Target, the copper chaperone PCu(A)C from Streptomyces bohaiensis: MTVSDGRVYRPILDDRQMTALFFTVTNEATAGDELIAVDAGEVGETMFSDHVHLSEGSGRMEMIDSITFAPEQTLAMTAFTQNIMVHLKRPLELGEELDFTLVFRQAGEVRASAVVVRHGE

Starting antibody Fv, with heavy chain (HC) and light chain (LC) each numbered sequentially: VH: EVQLVESGGGLVQPGGSLRLSCAASGFTSIDSMAHWVRQAPGKGLEWVAGIILENGYTYYADSVKGRFTISADTSKNTAYLQMNSLRAEDTAVYYCAREYHFLGIGIIYWGQGTLVTVSS VL: DIQMTQSPSSLSASVGDRVTITCRASQDVYKLLAWYQQKPGKAPKLLISWASTLQSGVPSRFSGSGSGTDFTLTISSLQPEDFATYYCQQVYSYPYTFGQGTKVEIK

Predicted complex (target, then binder):
């Protein structure tokens, strides 16, 4: 399991809001795996979401319990894919590097960092 | 500083057409959603339409589906609302709105509103 | 579509009063609920995101609670500048829908 390219948005108006955390995740194994938790420590609490576009101009945010990875699948997270939401407990500074622990059902704990960026960068 | 400025409102007869524009400054993210929200005189807020700037997906209120089209030109940081087959009940102040979205935060930035009056 | 029903439609209160406004969704919207304040002739202002998270610059006398289908906005001690119309909005599913509004007036 390879995790790279971590980015987290700094909220524009309220640094103690929900924000989005993105990684590029590659399941290098020949079996499926599942991201089941992300530990953000003092930065905040995390959950998973998906943005579902349905036909004929309908859609919703879907709160999901985990992100599933097929064998050898790569997911480069964006706001329009499955991603990680963070309910911030403190402000973030642009360029700050933050450490996260990603918990996979099969691969176990994987440490990764993310850089605080402007929204949409 | 983020600013949203609507334009294109005015008086139009039923069945007519009007195009609203919303120019944004200080707001360059393609991960945002542009919205139009309207308010009839003395009435509450009604969400009208939204567009996801990154992928161009659009969403509409049932009351305007088939008559209104939201679009955006990200190179000009401008959203548009094309309003066709206008009816008297479309009379309202139309707000352009922006959010940094997919997180359920809600609408942070609002324009001043532009009045559309549909009457014979 | 998800219907949002606010209660009451209007209320009269005095400065210093505790004010409670409720919002009910026709189906589960989790915590994806925003509250707005609107004064006459002005655009709405976002007060609360995620049912309970205050926006920057919003006075601490405002609070929000709830999840699922039932939500509450509370003003613990009403101030003169709080006389306005308040709206809830679900931000879970398109079309995003507002409640009909609650007008808070001087008693």

All structures and binding effects here are computed rather than measured, and may be mistaken.

## Step 1: LC 56 and 92

Swapping LC S to A at position 56 and Y to F at position 92 likely leaves predicted binding unchanged, so the starting design remains the template. A56 gives up serine's contact with target D14. F92 keeps tyrosine's packing against target R60 and M61 and its backbone hydrogen bond to M61, suggesting that the hydroxyl is dispensable.

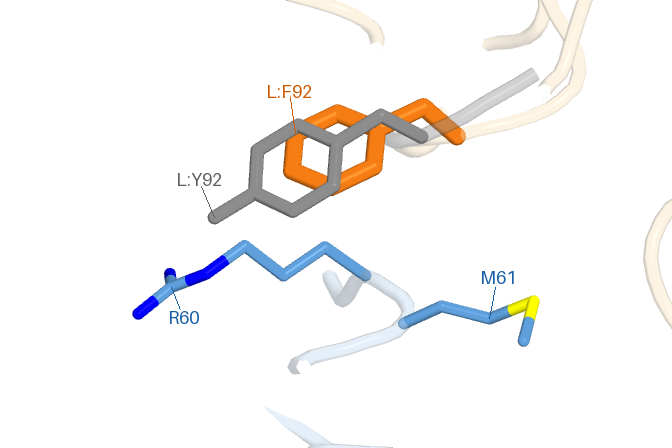
LC Y to F at position 92 beside target R60 and M61, with the old side chain gray, the new one orange and target residues blue. Here and below, any dashes link polar atoms that lie close in one sampled model; a bond that most other predictions lack is treated as absent in the text.

## Step 2: HC 104, LC 53

With HC G to D at position 104 and LC T to N at position 53, the binder's hold is predicted to tighten. N53 trades a hydrogen bond to target H87 for bonding and packing with Q17, while D104 finds no stable partner. HC L103 also gains contact with target M61 and A79. Neither swap can be credited alone; both enter the template.

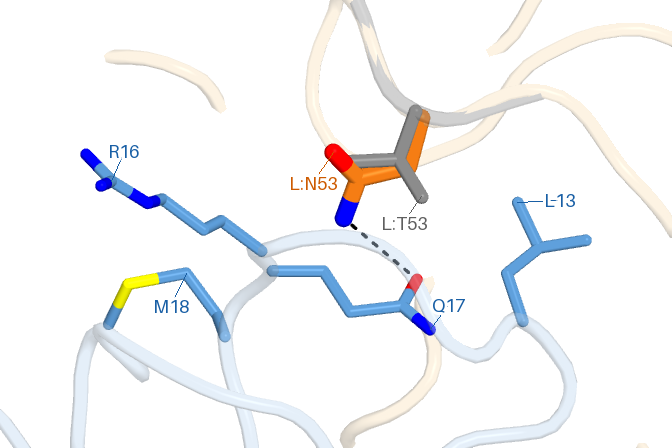
LC T to N at position 53 near target R16, Q17 and M18, with the old binder overlaid on the new pose.

## Step 3: HC 54 and 104, LC 92

In predicted binding, combining HC E to Y at position 54, HC D to G at position 104 and LC Y to R at position 92 improves on the template. R92 keeps the backbone bond to target M61 and forms a salt bridge with E62, which may outweigh its closeness to positively charged R60. The pose shifts, and LC Y30 also bonds to E62. Y54 stays against target F80 but loses T78, and the restored G104 grazes M61. All three carry forward.

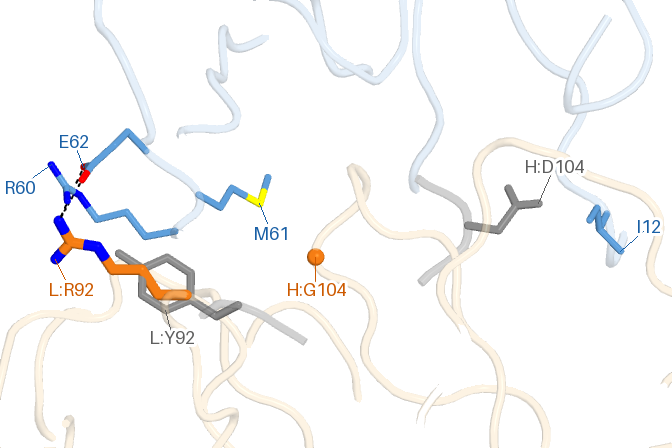
LC Y to R at position 92 and HC D to G at position 104, with target I12, R60, M61 and E62.

## Step 4: LC 30

Swapping LC Y to D at position 30 seems, in the model, to weaken binding, and the template stays. Tyrosine hydrogen-bonds to target E62 and lies against E62 and M63. Aspartate only brushes M63, and the pose shifts. A short acid probably suits this spot poorly, lacking the ring's reach and sharing E62's charge.

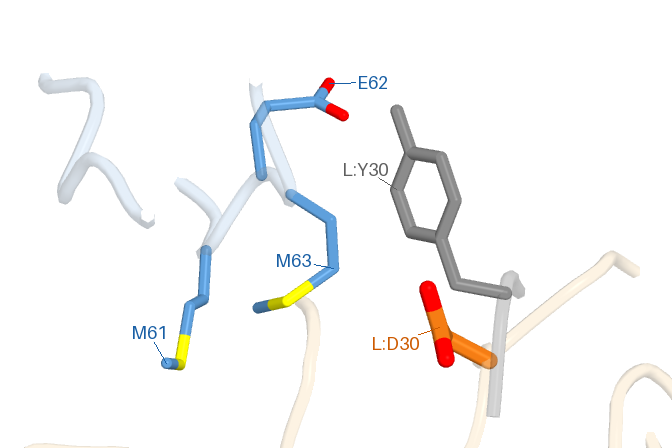
LC Y to D at position 30, with target M61, E62 and M63.

## Step 5: LC 30 and 56

Swapping LC Y to M at position 30 and S to Q at position 56 may lower predicted affinity, so neither is kept. Methionine packs against target M63 but loses E62. Q56 drops the hydrogen bond that serine makes to target D15 in this template. Either loss could contribute.

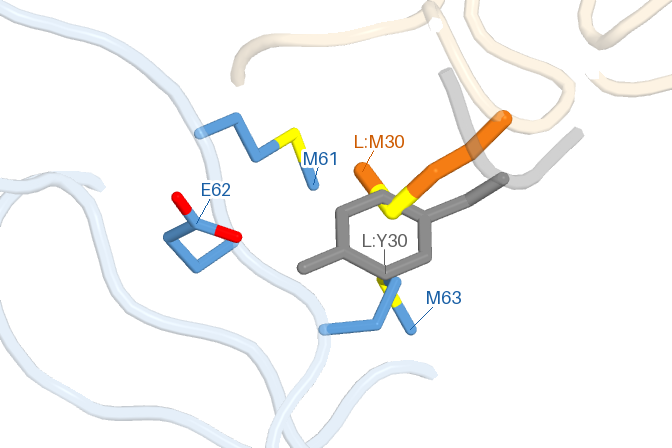
LC Y to M at position 30, with target M61, E62 and M63.

## Step 6: HC 99

Swapping HC E to G at position 99 likely makes a tighter binder in the model, and it joins the template. Neither residue holds a steady contact with the target, and the small changes elsewhere, such as HC F27 meeting target I12, do not explain the gain. Removing a charge at the base of CDR-H3 may help the loop settle.

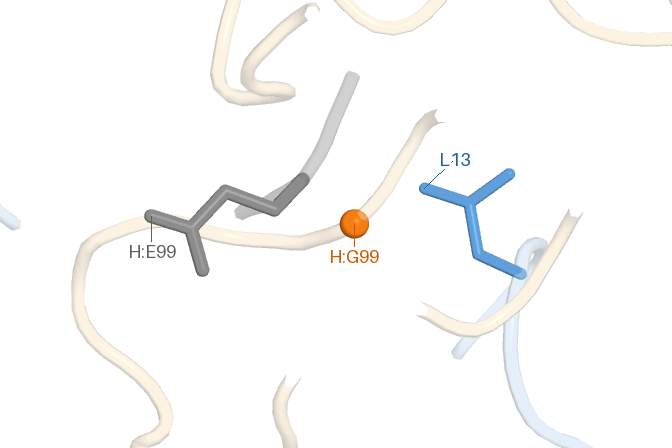
HC E to G at position 99, with target L13.

## Step 7: LC 30 and 93

With LC Y to E at position 30 and S to D at position 93, the hold is expected to loosen, and the template stands. E30 packs against target M63 and bonds to its backbone, but tyrosine's link to E62 disappears, as does the salt bridge from LC R92. D93 rests against target R60, which serine only skims.

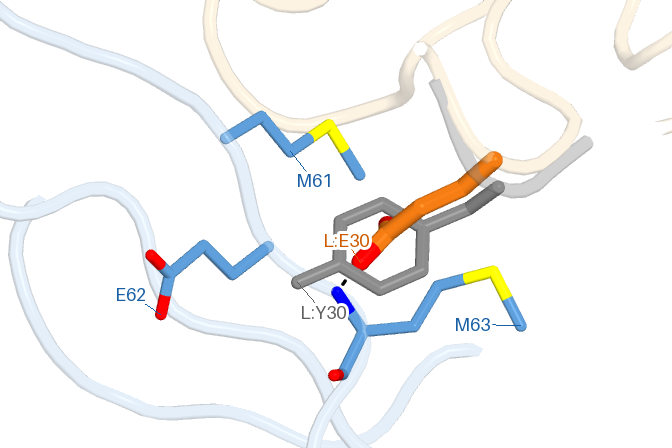
LC Y to E at position 30, with target M61, E62 and M63.

## Step 8: LC 93

In predicted binding, LC S to D at position 93 alone is neither a gain nor a loss, and it is not adopted. Aspartate again lies against target R60 without forming a salt bridge. This points to E30 as the likely liability in step 7.

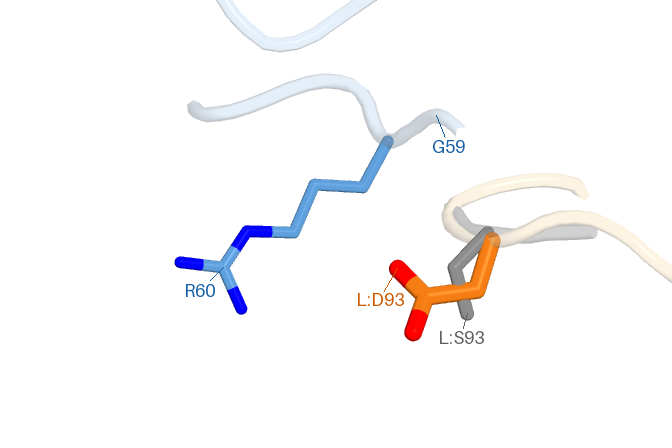
LC S to D at position 93, with target G59 and R60.

## Step 9: HC 29 and 54, LC 92

The variant with HC S to Q at position 29, HC Y to W at position 54 and LC R to L at position 92 seems to bind less strongly in the model, and is dropped. Q29 adds a bond to the backbone of target H119, and W54 keeps the contact with F80. L92 packs against target R60 but cannot form the salt bridge to E62, and LC Y30 loses E62 too. Those losses are a plausible cause, though not isolated.

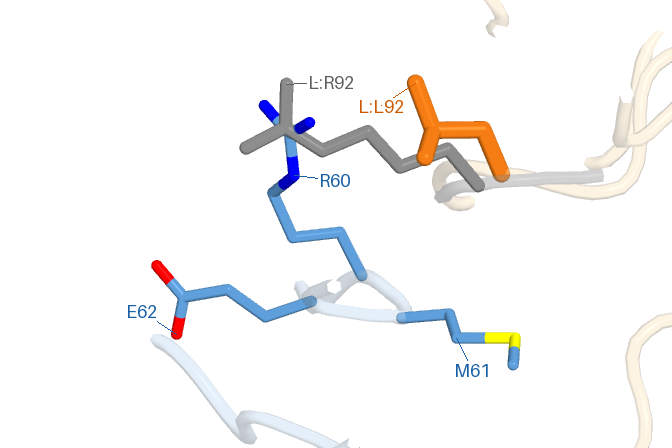
LC R to L at position 92, with target R60, M61 and E62.

## Step 10: HC 31

Swapping HC D to E at position 31 may leave the binder about equally potent by prediction, so D31 stays. Both acids hydrogen-bond to target Y9. The longer glutamate also packs against that ring, with no evident benefit.

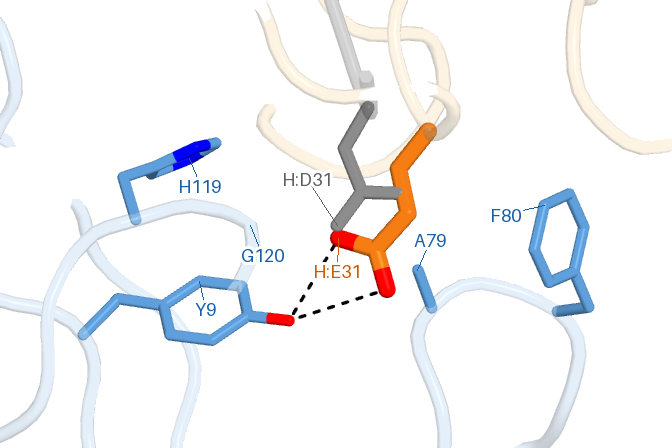
HC D to E at position 31, with target Y9, A79, F80 and H119.

## Step 11: HC 29 and 104, LC 94

Swapping HC S to F at position 29, HC G to D at position 104 and LC Y to F at position 94 likely loosens predicted binding, and the template is retained. F29 extends serine's contact with target H119 to I12, and F94 preserves the backbone bond to G59. D104 sits loosely by target H51 and M61, while LC W50 loses M61 and M63. A charge may disturb this methionine patch, but D104 was part of the gain in step 2, so the cause is unclear.

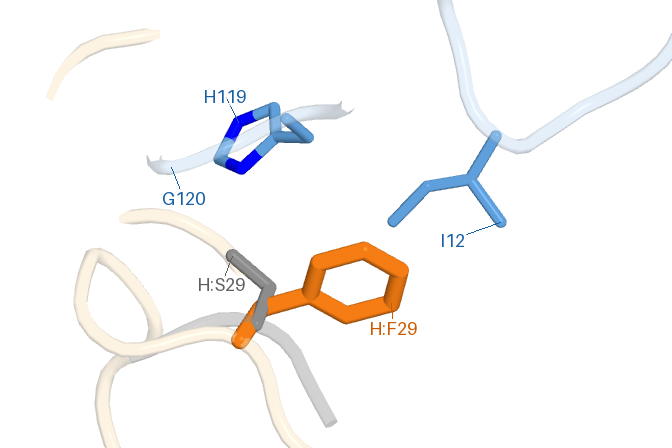
HC S to F at position 29, with target I12, H119 and G120.

## Step 12: HC 58 and 100, LC 30

Given HC T to V at position 58, HC Y to R at position 100 and LC Y to L at position 30, the hold is predicted to slacken, so none is kept. R100 adds packing with target I12 and a hydrogen bond to H119. However, V58 loses threonine's hydrogen bonds to target E56 and G57, and L30 keeps M63 but loses E62. The lost polar contacts may outweigh the additions.

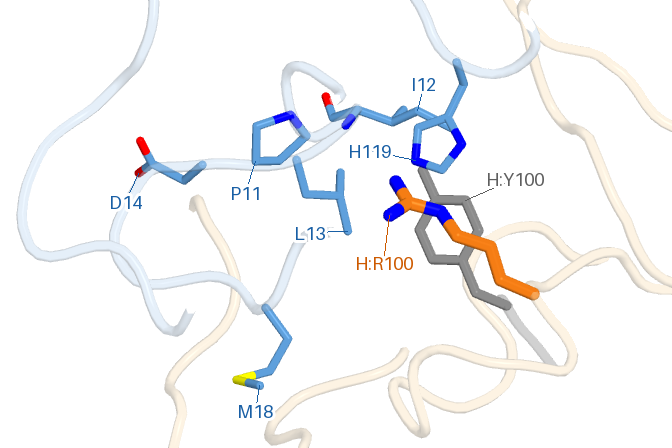
HC Y to R at position 100, with target I12, L13 and H119.

## Step 13: HC 32 and 100, LC 94

In computed binding, the set of HC S to W at position 32, HC Y to F at position 100 and LC Y to M at position 94 is an improvement, and becomes the template. W32 reaches target I12 where serine had no lasting contact, and F100 adds I12 while keeping H119. Enclosing this hydrophobic side chain with two aromatics plausibly helps, though no swap is tested separately. M94 packs less against target G59 but keeps the backbone bond.

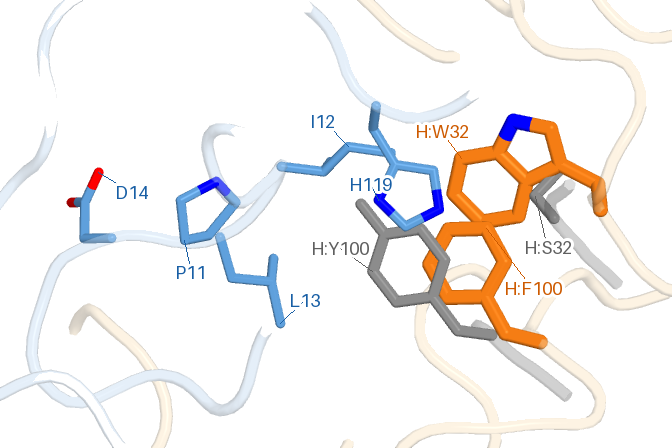
HC Y to F at position 100 and S to W at position 32, with target I12, L13 and H119.

## Step 14: HC 102, LC 55 and 92

The variant with HC F to Y at position 102, LC Q to Y at position 55 and LC R to D at position 92 appears to bind far less strongly in the model, and is set aside. Y102 keeps phenylalanine's contacts and adds a bond to target H119. Y55 packs against target L13, while HC I108 loses it. D92 switches the salt bridge from target E62 to R60, and LC Y30 loses its E62 bond. This suggests that R60 is a poor substitute for E62, although the other swaps may share the blame.

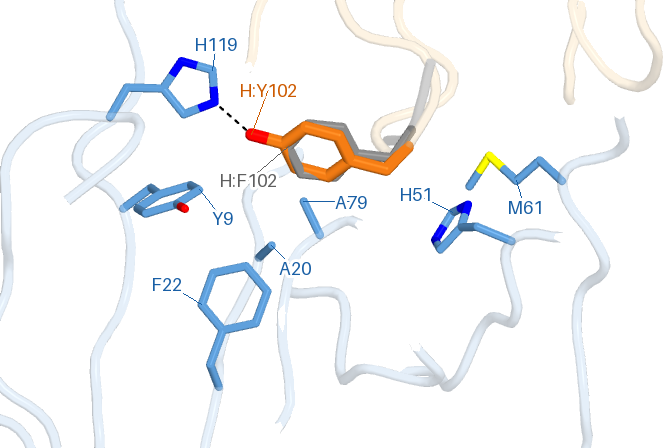
HC F to Y at position 102, with target Y9, A20, H51, A79 and H119.

## Step 15: HC 52 and 57, LC 30

Swapping HC I to Y at position 52, HC Y to E at position 57 and LC Y to L at position 30 may cut predicted affinity sharply, so the template holds. Y52 loses isoleucine's packing against target H53 and F80, perhaps because the ring does not fit. E57 largely abandons target H53, L54 and S55, and L30 again misses E62. Since L30 came with a smaller drop in step 12, the weakened CDR-H2 contacts probably add to the cost.

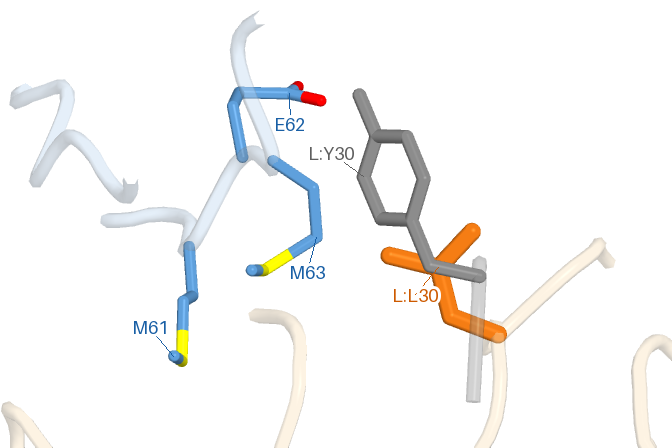
LC Y to L at position 30, with target M61, E62 and M63.

## Step 16: HC 59 and 105, LC 53

Swapping HC Y to S at position 59, HC I to Y at position 105 and LC N to L at position 53 likely makes the modelled binding neither tighter nor looser, and the template is unchanged. S59 gives up tyrosine's bond to target H53 and bonds to the G57 backbone. Y105 packs against target R16 and M18, which isoleucine scarcely engaged, and bonds to the M18 backbone. L53 exchanges target H87 for M18. Gains and losses may cancel.

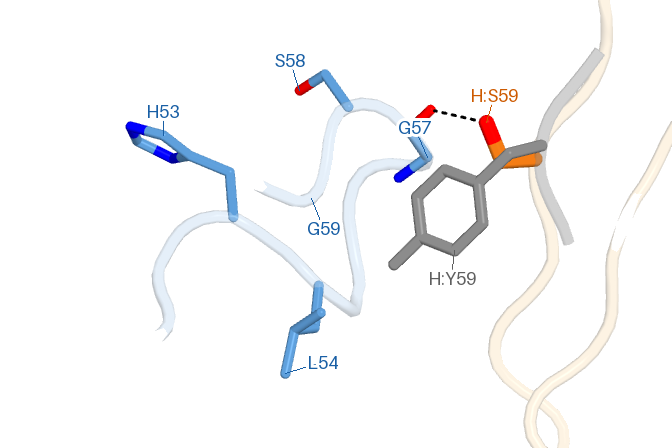
HC Y to S at position 59, with target H53, G57, S58 and G59.

## The resulting design

The best design comes from step 13 and is predicted to bind far better than the start, with a confidently modelled interface. It carries HC W32, Y54, G99 and F100, and LC N53, R92 and M94.

Final sequence: VH: EVQLVESGGGLVQPGGSLRLSCAASGFTSIDWMAHWVRQAPGKGLEWVAGIILYNGYTYYADSVKGRFTISADTSKNTAYLQMNSLRAEDTAVYYCARGFHFLGIGIIYWGQGTLVTVSS VL: DIQMTQSPSSLSASVGDRVTITCRASQDVYKLLAWYQQKPGKAPKLLISWASNLQSGVPSRFSGSGSGTDFTLTISSLQPEDFATYYCQQVRSMPYTFGQGTKVEIK

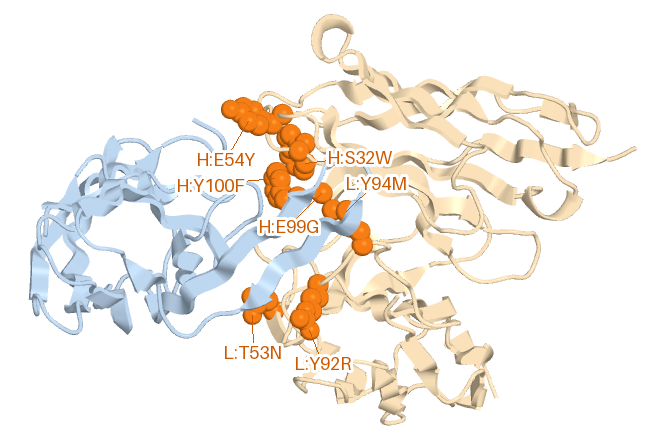
The whole final complex, with the target pale blue, the binder pale orange and side chains that differ from the start as orange spheres.

## What the target wants

The predictions favor engaging target E62 with a hydrogen-bonding aromatic at LC 30 and a positive side chain at LC 92. Backbone bonds from LC 92 and 94 to target M61 and G59 persist across different side chains.

Elsewhere they favor largely hydrophobic packing: aromatics at HC 32 and 100 around target I12, HC F102 against Y9, A20, H51 and A79, and HC L103 and LC W50 on the methionine-rich surface. HC I52, Y54 and Y57 cover target H53 and F80. Glycine is preferred to glutamate at HC 99, and the acid swaps at HC 31 and LC 93 change little.

The predictions argue against replacing LC Y30, especially with an acid. On evidence from combined swaps, they also discourage removing or reversing the charge at LC 92, or pairing a bulky ring at HC 52 with an acid at HC 57.